Engineer: This site on the transcription termination/antitermination protein NusG mixes aromatic and aliphatic side chains with charged ones. How does a small helical binder cover the greasy parts while satisfying the polar groups?

The target is: MTEKNSELTERKWLIFQTFSGKEKKAFVAAQKVIKEHGLEDVVEPLLPTEFISKVVTKGRGDKKEKVRVNIEKPIYRGYLFVGVKGDKELIDKVANLLAETRLMRALTKRDEKTGEPIYAFLKEEEVEELKKKIEIEQQKKEQKVPYLEGERVKVLIGDYEGMIGTVEEVYPQKRKLKVLIHLLNRTTPIYIDFDGVEKAG

The starting binder is: MTVEEMDQEAMILSIEYARTKDPAVQKKIRKIANEALPRLRETFEENGSLSEDEYYYVENLAPYADPEQAKAILALLKASQ

Predicted structure:
């Protein structure tokens, strides 16, 4: 038995290029356009962000202290994603409406058969991964835990300063990380405060 | 292929890598980054600056590149600012 999948029930995920540094502005504009045209039920914009914690020095000369600052940044700088549940006519309409904002433009690629430009779509599985990443980052914001297991970090202090490691375990209540450092063909675990590392990408 | 197009391809591949964890995909991203960063360095050396978009291409691509190559361009940009 072979069942044909209905393409009309599947969202097609457009990739939009924005101006760098203007991703949030573009996202807000997309939401506004979608609402103004009554398209909320069939069009979904998505801007994956991450929270990056930085330690800065604040205070007077003889009384300095380090202060943690949390910054929200787009994970994919210069891009946002828009899911459209509809036919090609609706997809084209959405791409044109969003381009009229002058804040974003849908990516295209050359069709290998025709040489004509076609939209560069994400696969649904890729979008599910993006949504999982967004949920994980929201957990960081809500529980103020800046790192997750598996993230790569750069050590900022101590004997391993400057080295790259992988977060193996996070201790939220103690505000510490177990970080695995690869040195001399060995894996060396260290325990370091959240303030003693930064993301390395 | 332009640096802009390399950034686009690397971005799409990075989403695939996050889903699959396939080392072959990571290697493709690294190859793209290692090709693009020298072009961006040449642009900086010729013009004395990068555009705002080109600066972000460096930030997007440097984490995937060979560490020596990434460090070189990041140090150059830091010294100019």
């Amino acid at each position: 038995m072979t069942e044909k999948n209905s393409e009309l029930t599947e969202r097609k995920w457009l990739i939009f290029q924005t101006f760098s540094g203007k991703e949030k502005k573009a996202f807000v504009a997309a939401q506004k356009v979608i609402k103004e045209h009554g398209l909320e039920d069939v069009v979904e914009p998505l801007l994956p962000t991450e929270f990056i914690s930085k330690v800065v020095t604040k205070g007077r000369g003889d009384k300095k202290e380090k202060v943690r600052v949390n910054i929200e940044k787009p994970i994919y700088r210069g891009y946002l994603f828009v899911g459209v549940k509809g036919d090609k006519e609706l997809i084209d309409k959405v791409a044109n409406l969003l381009a009229e904002t002058r804040l974003m433009r849908a990516l295209t690629k050359r069709d290998e058969k025709t040489g004509e430009p076609i939209y560069a779509f994400l696969k649904e599985e890729e979008v599910e991964e993006l949504k999982k990443k967004i949920e994980i980052e929201q957990q960081k914001k809500e529980q103020k835990v800046p790192y997750l297991e598996g993230e790569r970090v750069k050590v900022l202090i101590g004997d391993y300063e400057g080295m790259i490691g992988t977060v193996e375990e996070v201790y939220p209540q103690k505000r510490k990380l177990k970080v695995l450092i690869h040195l001399l063909n060995r894996t060396t675990p260290i325990y370091i405060d959240f303030d003693g590392v930064e993301k390395a990408g | 292929m332009t640096v802009e197009e390399m950034d686009q391809e690397a971005m799409i591949l990075s989403i695939e890598y996050a889903r699959t964890k396939d080392p072959a995909v990571q290697k493709k991203i690294r190859k793209i980054a290692n090709e693009a960063l020298p072009r961006l360095r040449e642009t900086f050396e010729e013009n004395g600056s990068l555009s705002e978009d080109e600066y972000y291409y460096v930030e997007n691509l440097a984490p995937y590149a060979d560490p020596e190559q990434a460090k070189a361009i990041l140090a150059l940009l830091k010294a100019s600012q």

Analyst: We compare each mutant with the parent, the best design so far. All structures and outcomes here are computed, with no affinity measured.

Engineer: Take binder Ile15 to Met, in helix 1. The isoleucine rests against target Tyr76, Phe81, Leu122, Glu126 and Leu130.

Analyst: Predicted binding is greatly reduced, and no reliable complex emerges. Methionine is also hydrophobic, so this patch probably favors isoleucine's compact, branched shape.

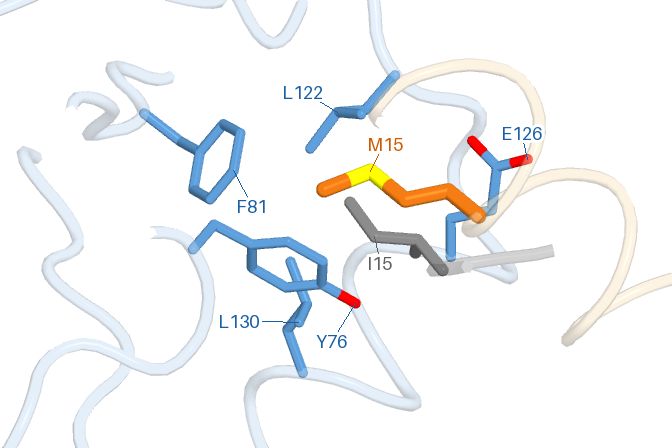
Binder Ile15 to Met near target Tyr76, Phe81 and Leu122, with the old side chain gray, the new orange and target residues blue. The close-ups each come from a single predicted structure, whose polar contacts are dashed; some don't hold up in repeat predictions, and the text doesn't count them.

Engineer: What about binder Glu4 to Lys? This helix 1 glutamate hydrogen-bonds to target Gln17.

Analyst: That gives a predicted loss. Lysine only grazes Gln17, and its charge may be unwelcome near target Arg105.

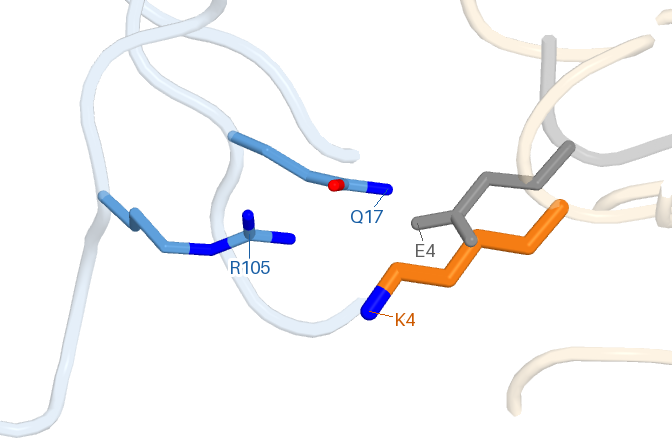
Binder Glu4 to Lys, with target Gln17 and Arg105.

Engineer: In helix 3, binder Glu59 forms a salt bridge with target Arg77. Suppose we change Glu59 to Trp.

Analyst: The predicted loss is large, with no dependable binding geometry. Tryptophan cannot supply the negative charge, and its bulk may add to the trouble.

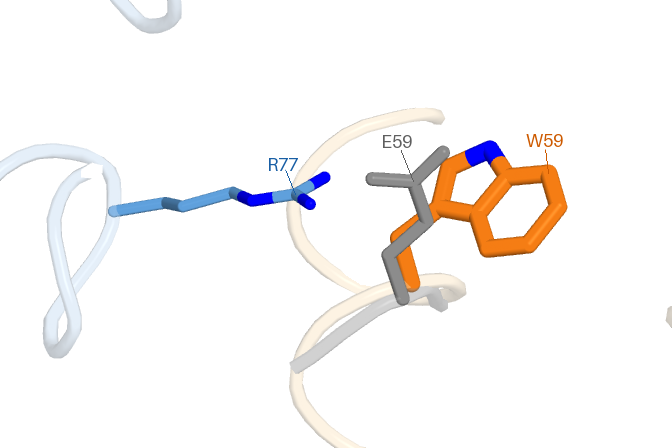
Binder Glu59 to Trp, with target Arg77.

Engineer: Now combine binder Asp7 to Tyr, Met11 to Glu and Pro63 to Val. In helix 1, Asp7 hydrogen-bonds to target Tyr79, and Met11 lies against target Ile15, Tyr76, Tyr79 and Phe81. Pro63, in helix 3, has no stable contact.

Analyst: Predicted binding is sharply reduced, and the binder's placement becomes uncertain. Burying glutamate among aromatic rings is a plausible cause, but the replacements cannot be separated.

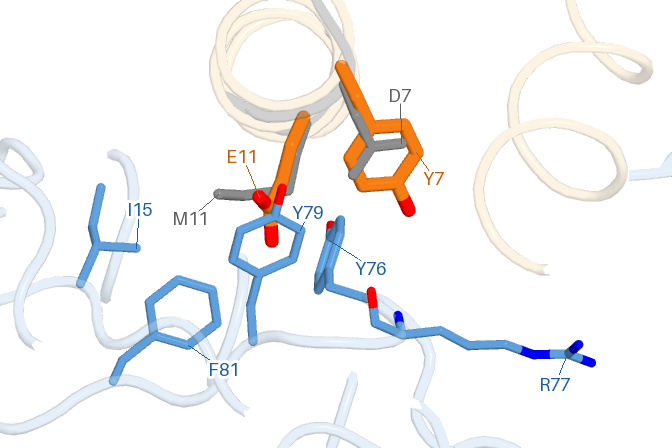
Binder Met11 to Glu and Asp7 to Tyr, with target Ile15, Tyr76, Tyr79 and Phe81.

Engineer: How does binder Ala18 to Leu fare? The alanine, in helix 1, touches target Glu129.

Analyst: Predicted binding is improved, and this mutant becomes the parent. Leucine reaches target Leu130, probably burying hydrophobic surface that alanine leaves uncovered. Binder Arg19 also trades its contact with target Glu129 for packing against Lys123 and a salt bridge to Glu126.

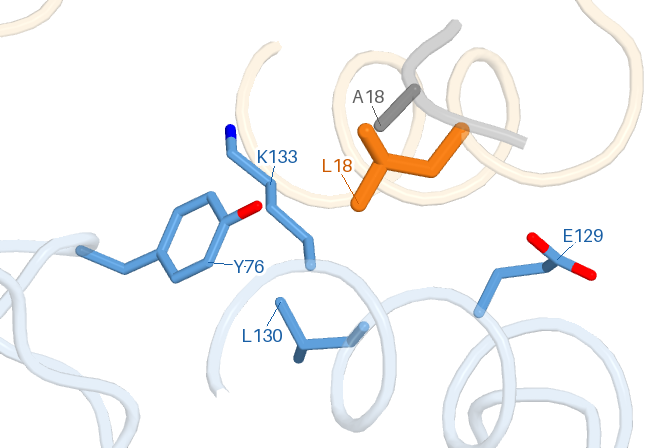
Binder Ala18 to Leu, with target Glu129, Leu130 and Lys133.

Engineer: Then consider binder Arg19 to Ile. Besides that bridge, the arginine lies along target Lys123, Glu125 and Glu126.

Analyst: The result is a predicted loss. Isoleucine touches target Glu125, Glu126 and Glu129 but cannot pair with their charges, which likely outweighs new binder contacts with target Tyr191.

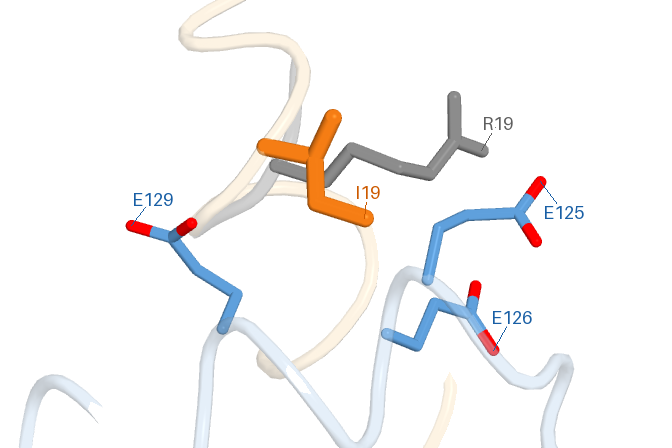
Binder Arg19 to Ile, with target Glu125, Glu126 and Glu129.

Engineer: And binder Lys71 to Asp, in helix 4, where the lysine makes no lasting target contact?

Analyst: Predicted binding is essentially unchanged, and the parent stays. Aspartate makes no steady contact either, which probably explains the indifference.

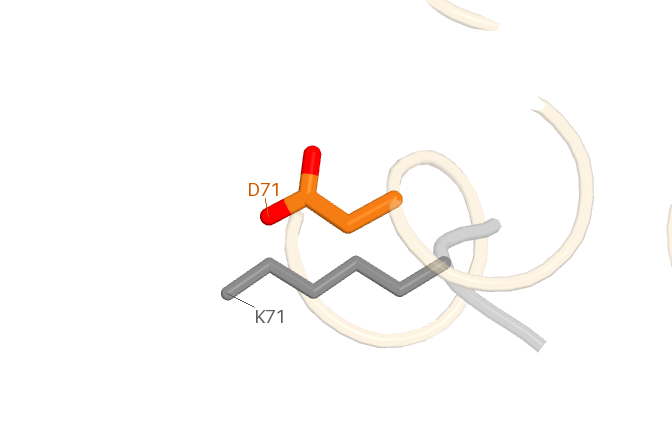
Binder Lys71 to Asp, with no target residue close enough to draw.

Engineer: Take binder Ile12 to Tyr, Ser14 to Leu and Lys21 to Tyr together. In helix 1, Ile12 meets target Ile15 and Ser14 brushes target Tyr76. Lys21, in a loop, skims target Glu129.

Analyst: There is a large predicted loss, without a trustworthy arrangement of the chains. Bigger side chains may crowd helix 1 off the target, though no single replacement can be blamed.

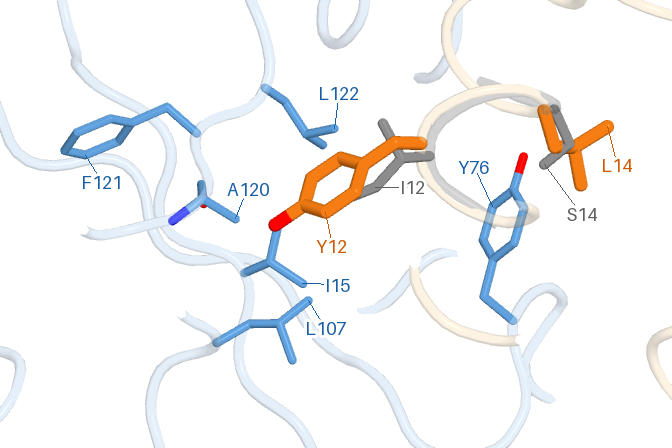
Binder Ile12 to Tyr and Ser14 to Leu, with target Ile15, Tyr76 and Leu122.

Engineer: What of binder Glu4 to Gln, Tyr57 to Arg and Lys71 to Asp? In this parent, Glu4 hydrogen-bonds to target Gln17 and pairs with Arg105. Tyr57, in helix 3, and Lys71 lack steady contacts.

Analyst: Together they bring a predicted gain, and all three pass into the new parent. Gln4 hydrogen-bonds to target Tyr79, Arg57 hydrogen-bonds to target Ser20 and the Arg77 backbone, and binder Asn60 now leans on Arg77. Asp71 made little difference alone, so the gain probably comes from Gln4, Arg57 or both.

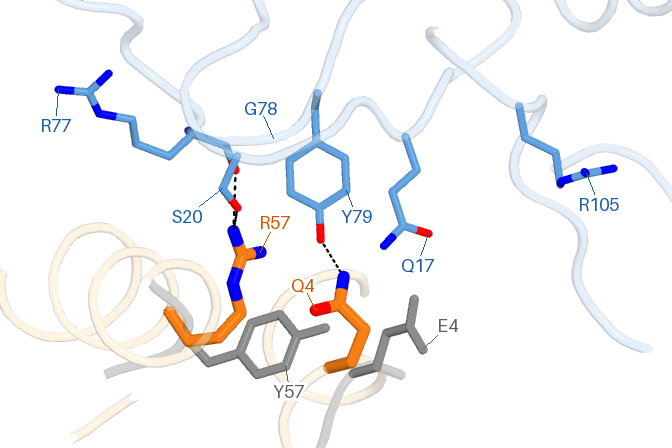
Binder Glu4 to Gln and Tyr57 to Arg, with target Gln17, Ser20, Arg77 and Tyr79.

Engineer: Consider binder Asp7 to Lys, Leu18 to Met and Leu50 to Ile. Asp7 hydrogen-bonds to target Tyr79, and Leu18 now touches target Glu129, Leu130 and Lys133. Leu50 is a loop residue without a regular partner.

Analyst: Predicted binding is heavily reduced. Lys7 bonds to the target Arg77 backbone instead, Met18 loses Lys133, and binder Arg57 loses its hydrogen bonds. Lysine may disturb that polar network, but its share of the loss is unknown.

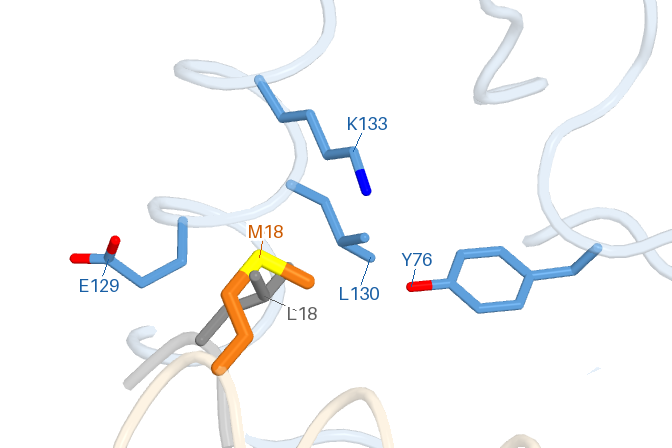
Binder Leu18 to Met, with target Glu129, Leu130 and Lys133.

Engineer: What happens with binder Glu59 to Phe, at the salt bridge to target Arg77?

Analyst: Predicted binding is reduced. The ring finds no steady partner, and binder Arg57 lets go of target Ser20. As with tryptophan, the missing charge is a likely cause.

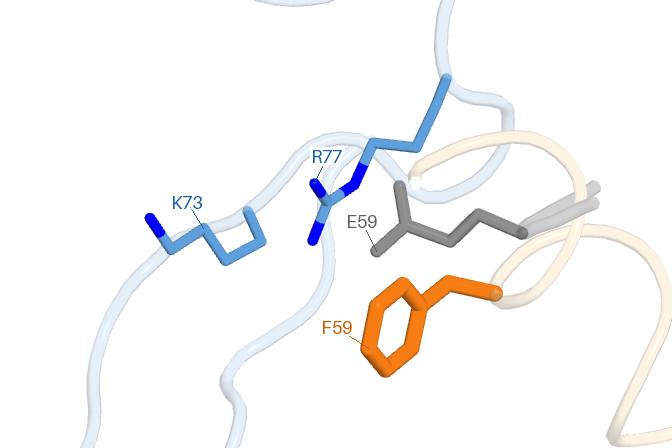
Binder Glu59 to Phe, with target Lys73 and Arg77.

Engineer: Binder Tyr56, in helix 3, sits against target Ser20 and Arg77. How about Tyr56 to Arg?

Analyst: It produces a predicted loss. Arginine touches the same residues, but binder Arg57 loses its hydrogen bonds and Asn60 its packing. Extra positive charge beside target Arg77 may unsettle the group.

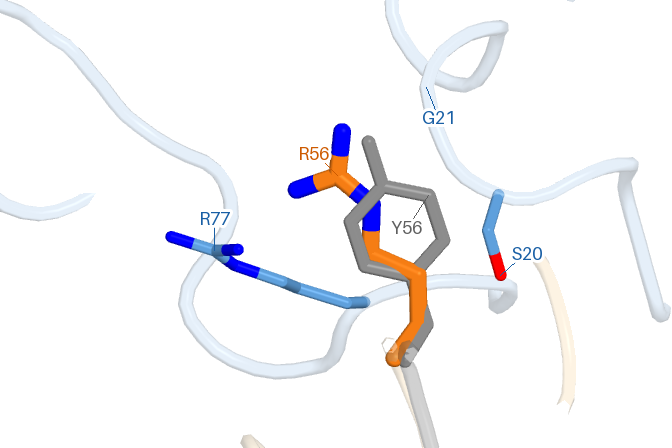
Binder Tyr56 to Arg, with target Ser20, Gly21 and Arg77.

Engineer: And binder Glu42 to Lys? This helix 2 glutamate has no consistent target contact.

Analyst: Predicted binding stays about level, so we keep the parent. Lysine also stays clear of the target, presumably leaving its charge little to act on.

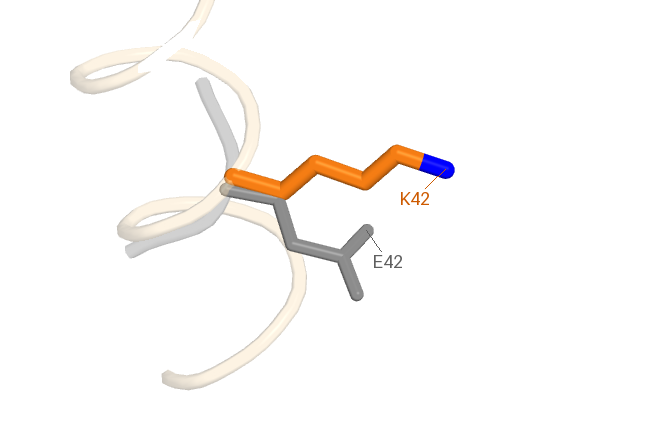
Binder Glu42 to Lys, with no target residue in range.

Engineer: What about binder Gln69 to Glu, in helix 4, also without a steady partner?

Analyst: Predicted binding is effectively unchanged, and the replacement is not kept. The glutamate seems too far from the target to matter.

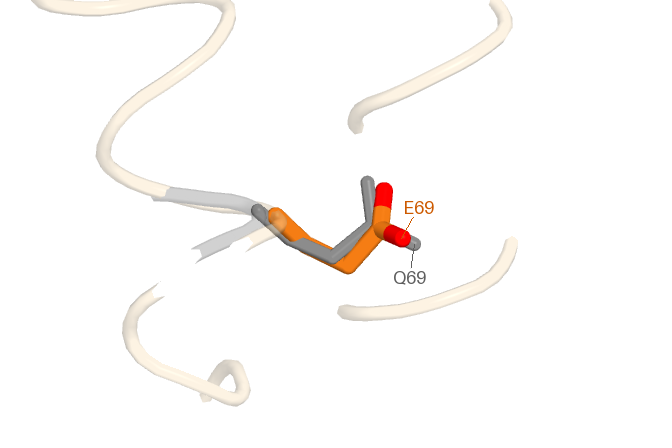
Binder Gln69 to Glu, with no target residue nearby.

Engineer: Suppose we change binder Glu59 to Ala, at the position paired with target Arg77.

Analyst: A predicted loss follows, with alanine scarcely reaching Arg77. Small and large uncharged replacements both fall short, which points to the salt bridge itself.

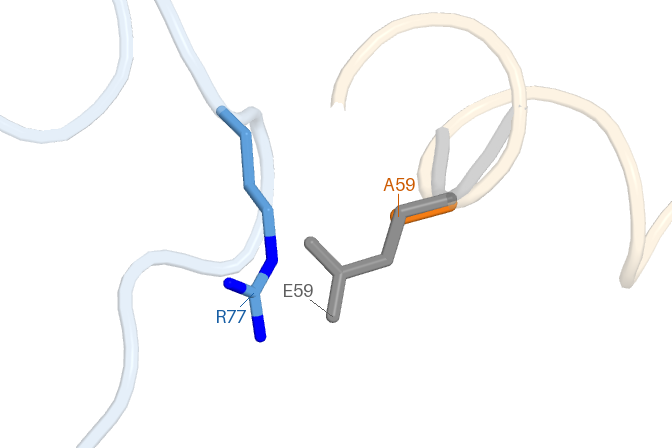
Binder Glu59 to Ala, with target Arg77.

Engineer: Take binder Met11 to Gln alone. The methionine nestles among target Tyr76, Tyr79 and Phe81.

Analyst: The predicted loss is large. Glutamine retains only Tyr79. It is similar in length to methionine, so its polar amide is probably what suits this aromatic cluster poorly.

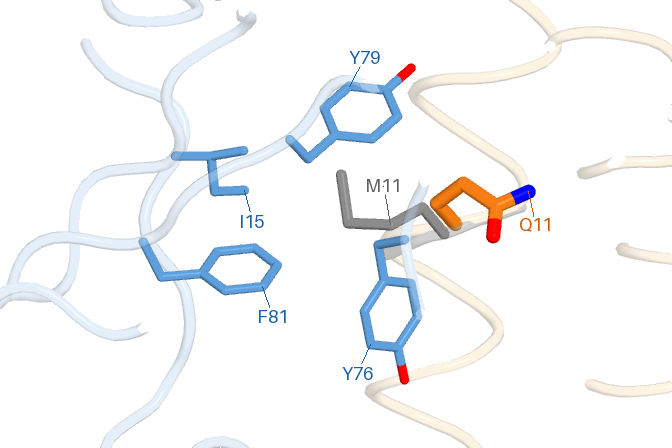
Binder Met11 to Gln, with target Tyr76, Tyr79 and Phe81.

Engineer: How about binder Asn60 to Gln, in helix 3? The asparagine rests on target Arg77 and hydrogen-bonds to its backbone.

Analyst: Predicted binding is reduced. Glutamine still touches Arg77, but its hydrogen bond moves to the target Ile75 backbone. One extra carbon apparently puts the amide in a less useful place.

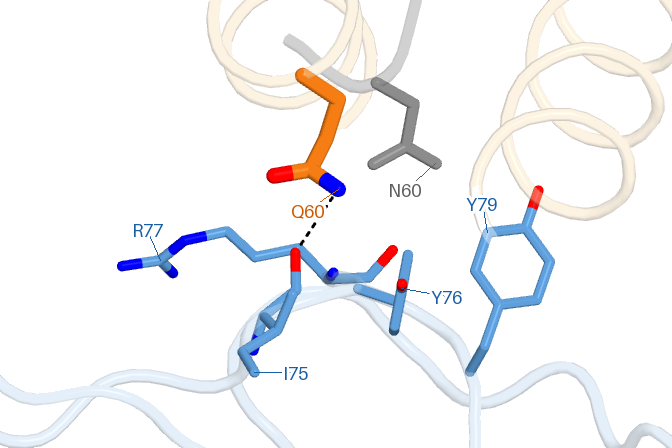
Binder Asn60 to Gln, with target Ile75 and Arg77.

Engineer: Combine binder Ile15 to Trp, Leu18 to Tyr and Arg19 to His. On the target, Ile15 contacts Tyr76, Phe81, Leu122 and Glu126, Leu18 covers Glu129, Leu130 and Lys133, and Arg19 bridges to Glu126.

Analyst: Predicted binding is greatly reduced. Trp15 extends to target Pro48, Val127 and Leu130, but Tyr18 loses Leu130, and His19 swaps the salt bridge for a hydrogen bond to Glu129. The rings may displace the helix, though their separate effects are unresolved.

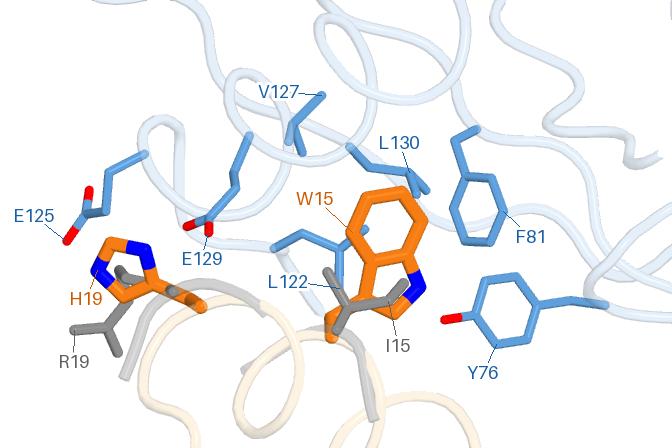
Binder Ile15 to Trp and Arg19 to His, with target Tyr76, Phe81, Glu129 and Leu130.

Engineer: Which design comes out best overall?

Analyst: The parent carrying Glu4 to Gln, Ala18 to Leu, Tyr57 to Arg and Lys71 to Asp. Its modelled interface is confident, and its predicted binding is greatly improved over the start.

Its sequence is: MTVQEMDQEAMILSIEYLRTKDPAVQKKIRKIANEALPRLRETFEENGSLSEDEYYRVENLAPYADPEQADAILALLKASQ

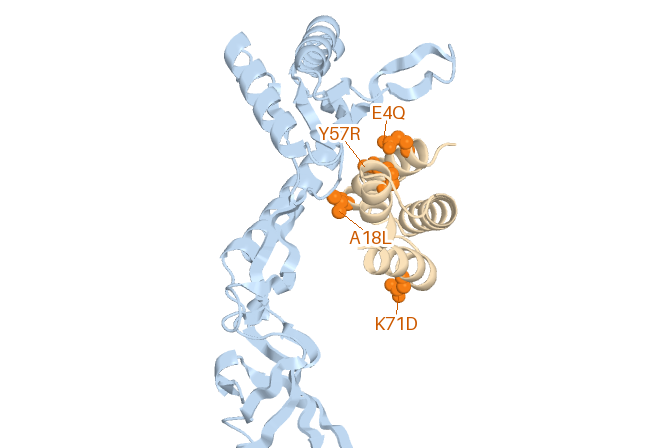
The final complex, with the target pale blue, the binder pale orange and side chains that differ from the start as orange spheres.

Engineer: So what does this target want from a binder?

Analyst: On binder helix 1, the predictions favor hydrophobic side chains of the right shape: Met11 and Ile15 against target Tyr76 and Phe81, and Leu18 against target Leu130. Beside them, binder Arg19 supplies a positive partner for target Glu126, while Gln4, Asp7 and Gln8 hydrogen-bond to target Tyr79 or Gln17.

On helix 3, they favor a network around target Ser20 and Arg77: an acid at 59, a short amide at 60 and tyrosine at 56. Arg57 joins it, though its benefit is not separated from Gln4's.

They disfavor a polar residue at 11, methionine at 15, positive charge at 4 or 56, and removing either salt bridge. Added bulk on helix 1 needs care, since the combinations with new aromatic rings all bring large predicted losses. Charge changes at binder positions 42, 69 and 71, away from the interface, make little predicted difference.